The surface this nanobody covers on bacterioferritin is formed by two helical stretches and the edge of a loop, where hydrophobic side chains lie among charged and polar ones.

Target: MKDVQKTIQFLQKAATRLSAVALNHKIASKIFESQGFSKLAEKYAEHSASEMGFVEQFYERILDLDGEIQQEAVPAEQVPHDVEAYFQYDLQVSLDGVPQIEAAINSGIFDITTLELMKAYYQDEEEDLNWTKAQLDLIKLIGKQNYLVNQL

Starting nanobody: EVQLLESGGGLVQPGGSLRLSCAASGFDLEDDNSYWVRQAPGKGPEWVSTIFAINDGTYYADSVKGRFTISRDNSKNTLYLQMNSLRAEDTAVYYCAKGDFFVPPLHFQYRGQGTLVTVSS

Co-folded model of the target and the binder:
């Protein structure tokens, strides 16, 4: 059954978490740039921008549904400076998020417009999951030093 | 103010059962994801089970799947963990927790000191 109040709550929580993750990706981008890994720096800058794009769409949808946007507190996080450790962090973010987005899509609470937005968000998160897993698998196959040389 | 109070722990023989309760106040359990986490002596915290607010979907760690059941009674604002076929390795302090959507299970807030489950013959 469609439920506009639960839709607004989910959008708000998704926006809160995703903006925090986007900030961590921007921080990671600067860390990797300072370490000389320009390809990774660019990749995470793009991830951060894409995620903030979704945050803006979540805010717009909340307002279109006559909801109110809140700036919610989030716990401080230590951003790993090591490339492999950051990939493990990023993988866990996707592993936690993808099932929740899927559960929300399957709950039947979303109107058509919100449902399409959530499907797009799901696809983006699944792509990020797959990309991150592939990076970790590649590190296992060719070793961390060889992987990092390719990221210069 | 958010409060969570665990109860129902105790000493039980292997193969036995216990039901843990978690009384919530200051928020409605149906509005947030709810979790059970445990910490065995000398070990770090281990996620046990989740119930999602959005669809009441339930998820379990492989170590407890098929033996433990998470549930929620919204009228009593109480979370439960039914633990069956208990094993010695289930000995731990059990905590209930709440988290906003998307918060990782081990980054949640929890209240009280938990409830001790000891499984020994």

Numbering is sequential along each chain and follows no antibody scheme. All three binding loops, CDR1 to CDR3, meet the target at the outset, and every mutation is made in the binder. The structures and binding effects are computed estimates that only experiments could confirm.

## Trial 1: D100A

D100, in CDR3, forms a salt bridge with target K13. With alanine there, the modelled interaction gets weaker. The variant cannot be placed reliably, but losing the charge pair is a plausible cause.

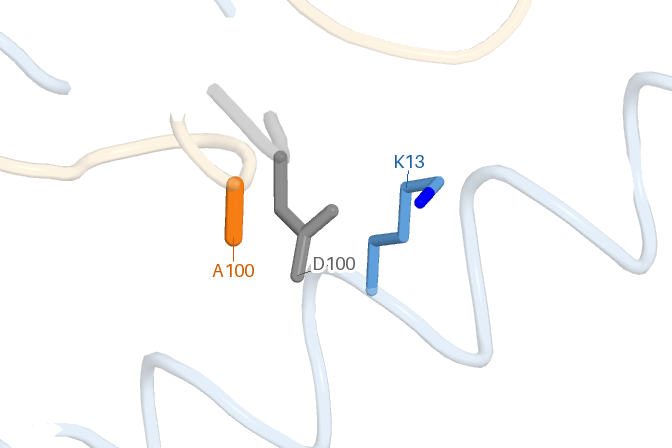
D100A beside target K13, with the old side chain gray, the new one orange and the target blue. Only one of the repeated predictions is pictured each time, with dashes for its possible hydrogen bonds; the text counts only contacts that most of the models share.

## Trial 2: I54H and F102I

I54, in CDR2, touches target F10, A103, A104 and I109. F102, in CDR3, nestles among target F10, K13, A14, R17, G97, Q100 and I101. Together the mutations weaken the modelled interaction. The pose is uncertain, and neither can be blamed alone.

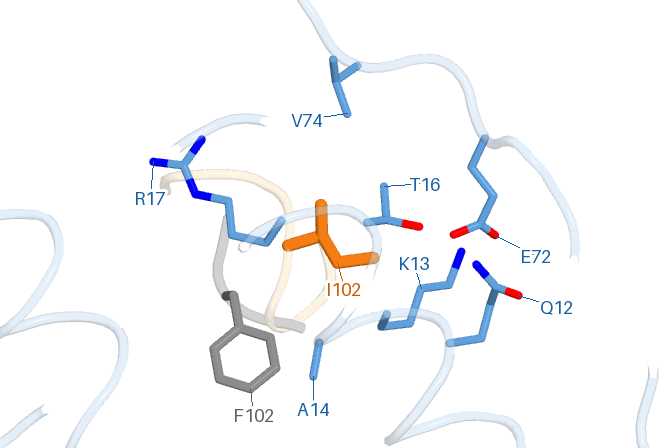
F102I laid onto the earlier pose, near target K13, A14, R17 and E72.

## Trial 3: L29I and N55S

L29, in CDR1, has no lasting target contact, while N55, in CDR2, touches target A103. The modelled interaction gets stronger, making this the running best. I29 still makes no stable contact, but S55 reaches target A103 and A104. The binder shifts, and its I54 trades those alanines for target K6 and Q9. The smaller serine may fit the helix more closely, though its effect is not isolated.

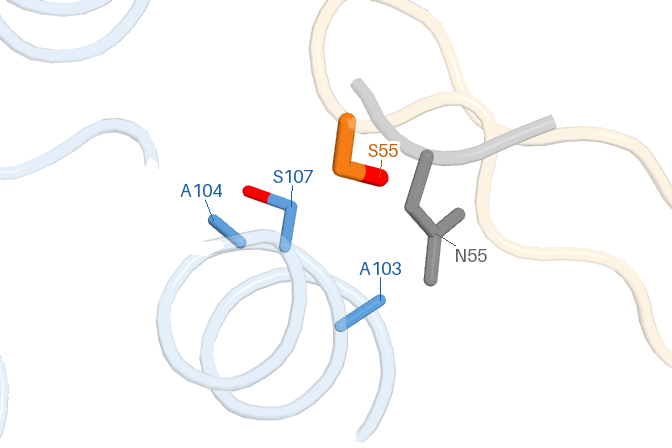
N55S with target A103, A104 and S107.

## Trial 4: F101I

Binder F101, in CDR3, rests against target F10 and K13. Isoleucine strengthens the modelled interaction and is carried forward. It retains only the K13 contact, so the contacts do not explain the gain.

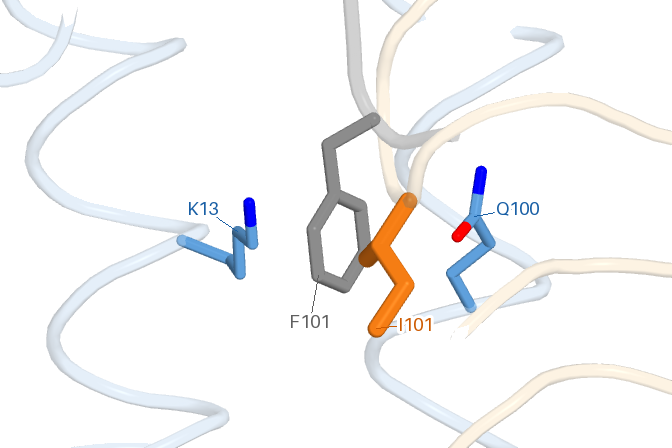
F101I near target K13 and Q100, with the old binder laid onto the new pose.

## Trial 5: F52L

F52, in CDR2, lies across target P99, Q100 and A103. The modelled interaction gets weaker with leucine. L52 reaches only Q100, and binder F102 loses a backbone hydrogen bond to target R17. Leucine probably cannot cover the helix as the flat ring does.

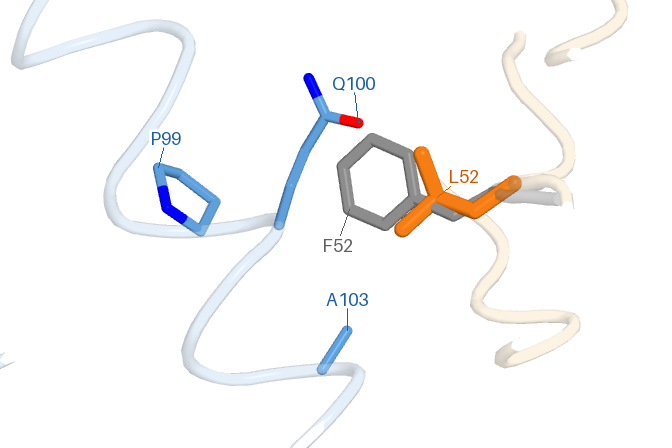
F52L with target P99, Q100 and A103.

## Trial 6: F52W and F102L

F52 covers target P99, Q100 and A103, while F102 spans both helices. This pair of mutations makes the modelled interaction much weaker. W52 keeps the same partners, whereas L102 loses target K13, G97 and I101. An underfilled pocket is a likely reason, although tryptophan's bulk may contribute.

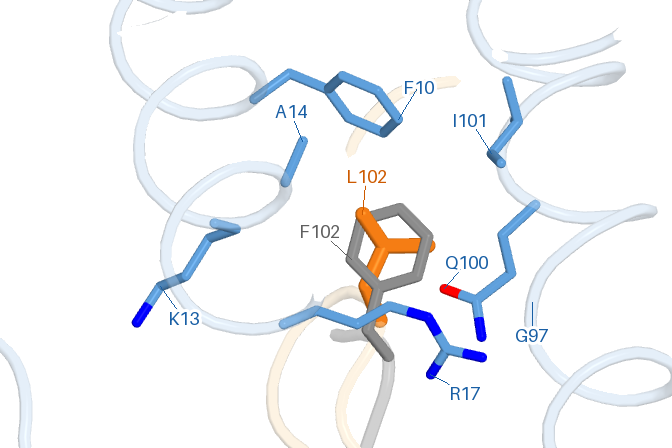
F102L among target F10, K13, A14, R17, G97, Q100 and I101.

## Trial 7: A53G and G99A

Neither A53 in CDR2 nor G99 in CDR3 consistently touches the target. The modelled interaction gets stronger, and both mutations join the running best. The new residues make no stable contact either, but binder D31 gains a hydrogen bond to target Q9, and binder P104 leaves target D96. Adding or removing glycine alters backbone freedom, so the benefit may come through loop shape.

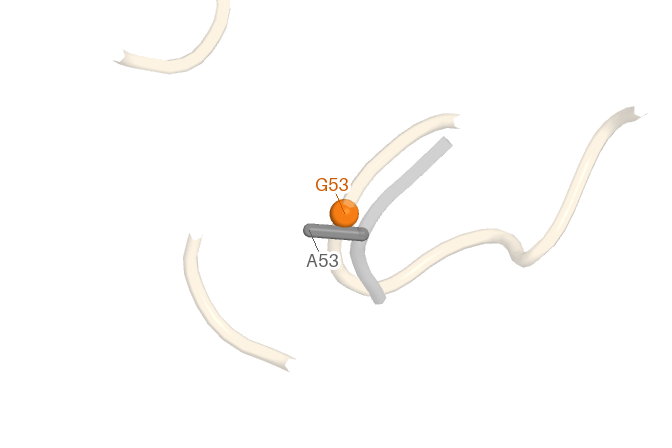
A53G, with no target residue close enough to draw.

## Trial 8: D100Q and F102Y

D100 pairs with target K13, and F102 sits between the helices, its backbone hydrogen-bonded to target R17 and Q100. A much weaker modelled interaction follows. The new glutamine loses hold of K13, while Y102 gives up its K13 contact and the bond to target Q100. Both the missing charge and a hydroxyl in hydrophobic surroundings could be costly.

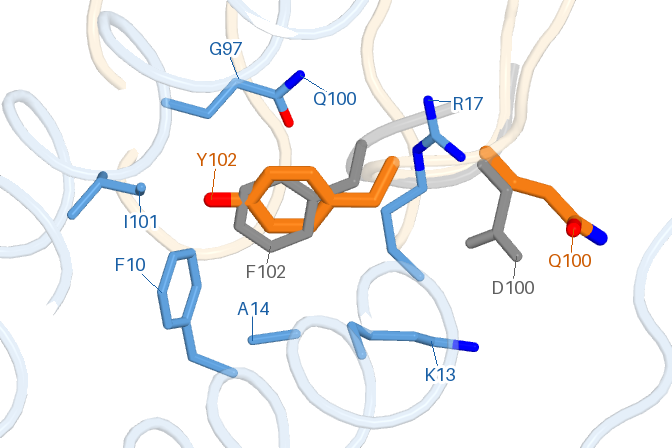
F102Y and D100Q with target residues including F10, K13, R17 and Q100.

## Trial 9: N33D and D100N

N33, in CDR1, hydrogen-bonds to target Q100, and D100 bridges to target K13. The modelled interaction weakens sharply. D33 keeps its bond, but N100 disengages and binder F102 loses its backbone bond to target Q100. This again suggests that position 100 needs its charge, though D33 may share the blame.

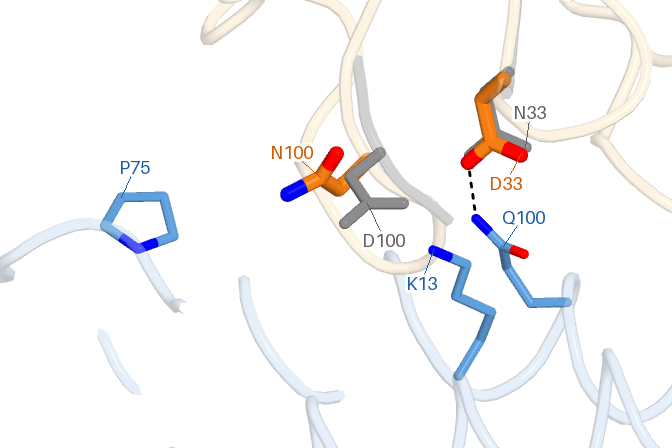
N33D and D100N with target K13, P75 and Q100.

## Trial 10: G57I and V103N

G57, in CDR2, grazes target A103, and binder V103, in CDR3, has no regular partner. The modelled interaction gets much weaker. I57 touches target A103 and S107, and N103 hydrogen-bonds to target R17. Other contacts also form, but binder D31 loses target Q9 and binder F52 loses target P99. The added contacts may come at the expense of overall fit.

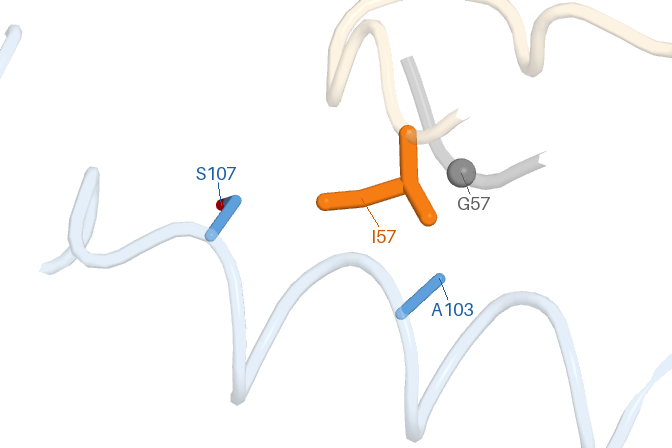
G57I beside target A103 and S107.

## Trial 11: F52M

The F52 ring sits over target P99, Q100 and A103. Methionine leaves the modelled interaction far weaker. M52 loses A103, and binder N33 and F102 lose their hydrogen bonds to target Q100. New salt bridges to target K6 and K13 do not compensate. The rigid ring may steady the neighbouring bonds better than a flexible chain.

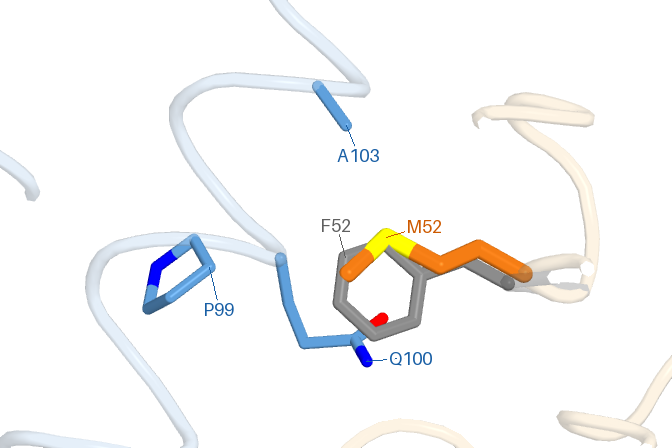
F52M with target P99, Q100 and A103.

## Trial 12: G57I

G57 makes only glancing contact with target A103. With isoleucine as the sole change, the modelled interaction gets much weaker. I57 rests on A103, while binder S55 loses target A104. This mutation suffices for a large loss without V103N, perhaps because it pushes CDR2 off the helix or strains the loop.

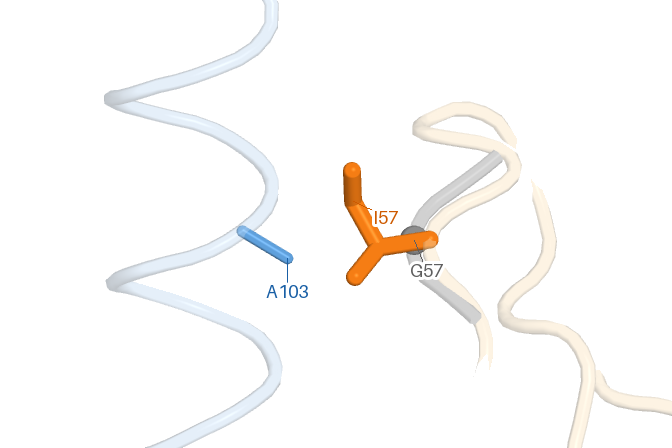
G57I beside target A103.

## Trial 13: F102K

F102 occupies the pocket lined by target F10, A14, G97 and I101, among others. Lysine weakens the modelled interaction. The pose shifts, and K102 lies along target K13 and T16, forming a salt bridge with E72 and a hydrogen bond to the A73 backbone. These polar contacts apparently cannot replace a buried ring.

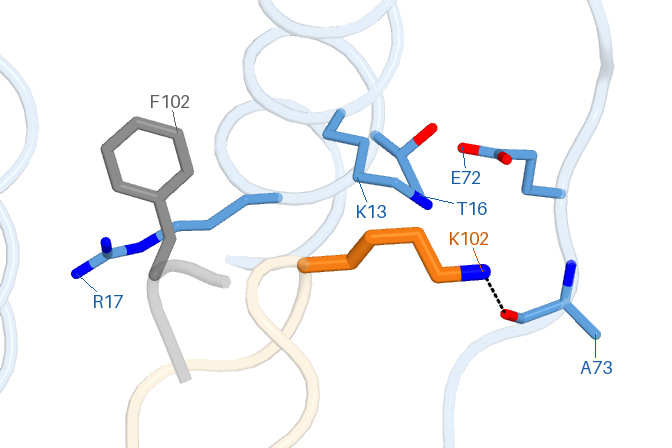
F102K near target K13, T16, E72 and A73, with the old binder laid onto the new pose.

## Trial 14: S55D and V103T

S55 touches target A103 and A104, while binder V103 has no persistent contact. The modelled interaction becomes far weaker. D55 keeps only A103, and T103 finds no partner. Binder I54 leaves target K6 and Q9, and binder D31 loses its bond to Q9. Aspartate seems the likelier cause, since it meets the target directly.

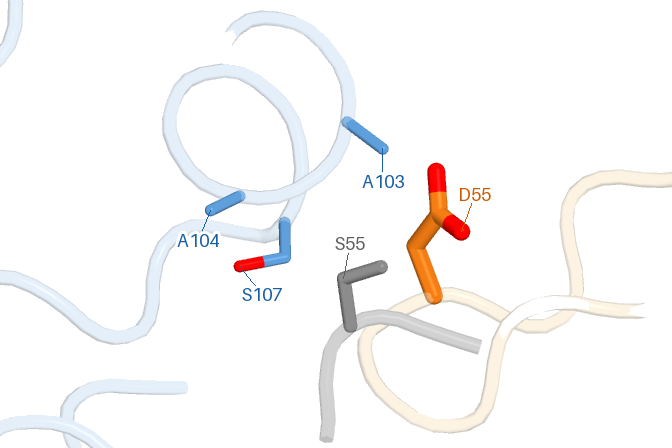
S55D with target A103, A104 and S107.

## Trial 15: S55D

S55, next to target A103 and A104, now changes alone. Again the modelled interaction gets much weaker. D55 loses A104, and the same contacts with target K6 and Q9 disappear, so V103T is not needed for the loss. A larger, charged group probably suits this alanine patch poorly.

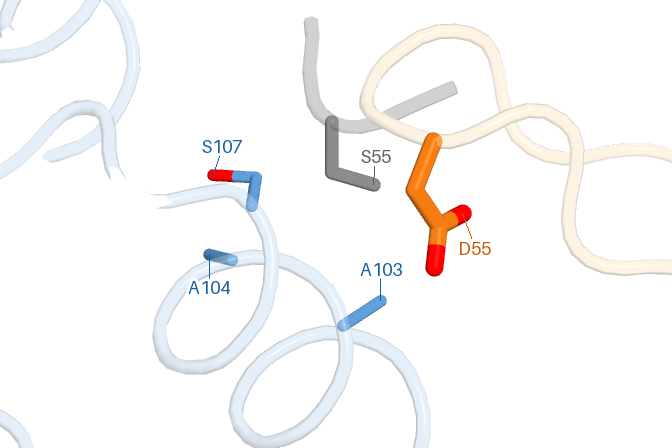
The single mutation S55D near target A103, A104 and S107.

## Trial 16: S55F and G57V

S55 meets target A103 and A104, and G57 skims A103. The two mutations greatly weaken the modelled interaction. F55 additionally reaches target F10, S107 and I109, and V57 touches A103, but binder I54 loses target F10 and binder D31 loses target Q9. Bulk at either position may displace useful neighbours.

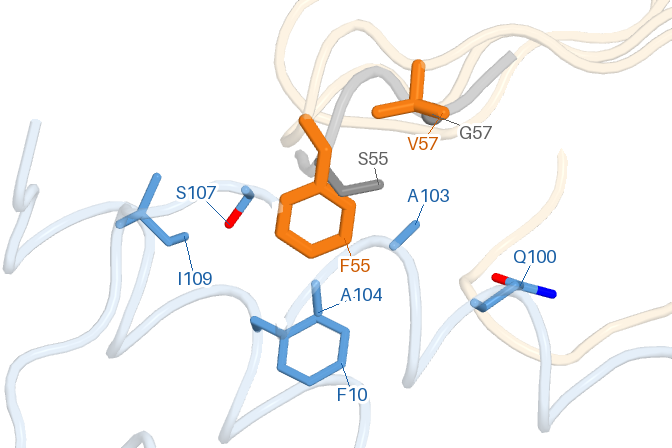
S55F and G57V with target residues including F10, A103, A104, S107 and I109.

## Trial 17: F52T and I54Q

F52 contacts target P99, Q100 and A103, and I54 contacts target K6, Q9 and F10. The modelled interaction gets far weaker. No dependable pose emerges, so the cause is uncertain, but two polar replacements plausibly strip CDR2 of much of its hydrophobic surface.

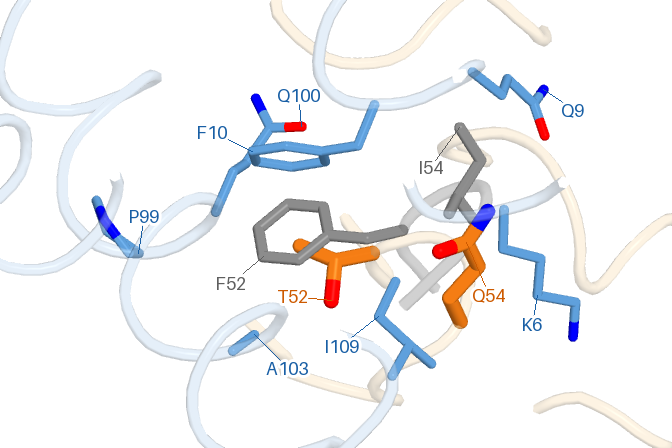
F52T and I54Q near target K6, Q9, F10, P99, Q100 and A103.

## The final design

The overall best comes from trial 7 and carries L29I, A53G, N55S, G99A and F101I. Its modelled interaction is much stronger than the starting design's, and its interface is predicted with moderate confidence.

Final nanobody: EVQLLESGGGLVQPGGSLRLSCAASGFDIEDDNSYWVRQAPGKGPEWVSTIFGISDGTYYADSVKGRFTISRDNSKNTLYLQMNSLRAEDTAVYYCAKADIFVPPLHFQYRGQGTLVTVSS

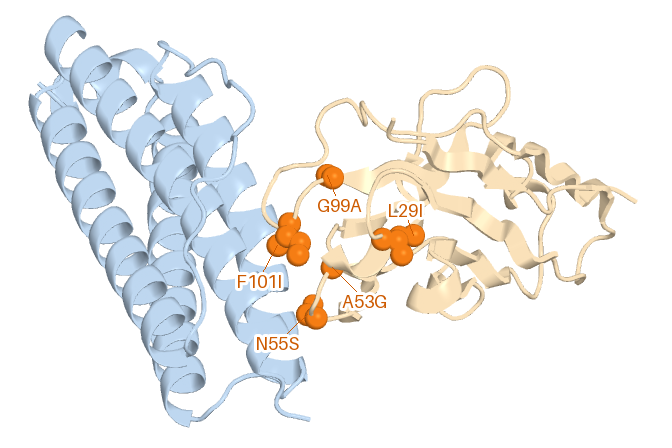
The final complex, with the target pale blue, the binder pale orange and the changed side chains as orange spheres.

## What this target wants

In CDR3, the predictions favor phenylalanine at binder position 102, seated between the helices, and aspartate at 100, paired with target K13. Isoleucine is preferred to phenylalanine at 101. In CDR2, they favor phenylalanine at 52 over target P99, Q100 and A103, a small uncharged serine at 55, and glycine at 57. A hydrophobic residue at 54 also appears useful, though it is never varied alone. In CDR1, binder D31 and N33 supply hydrogen bonds to target Q9 and Q100.

The predictions argue against neutralizing binder position 100, replacing the rings at 52 and 102, putting a negative charge at 55 or adding bulk at 57. Extra contacts are a poor guide to predicted binding when they displace those already in place.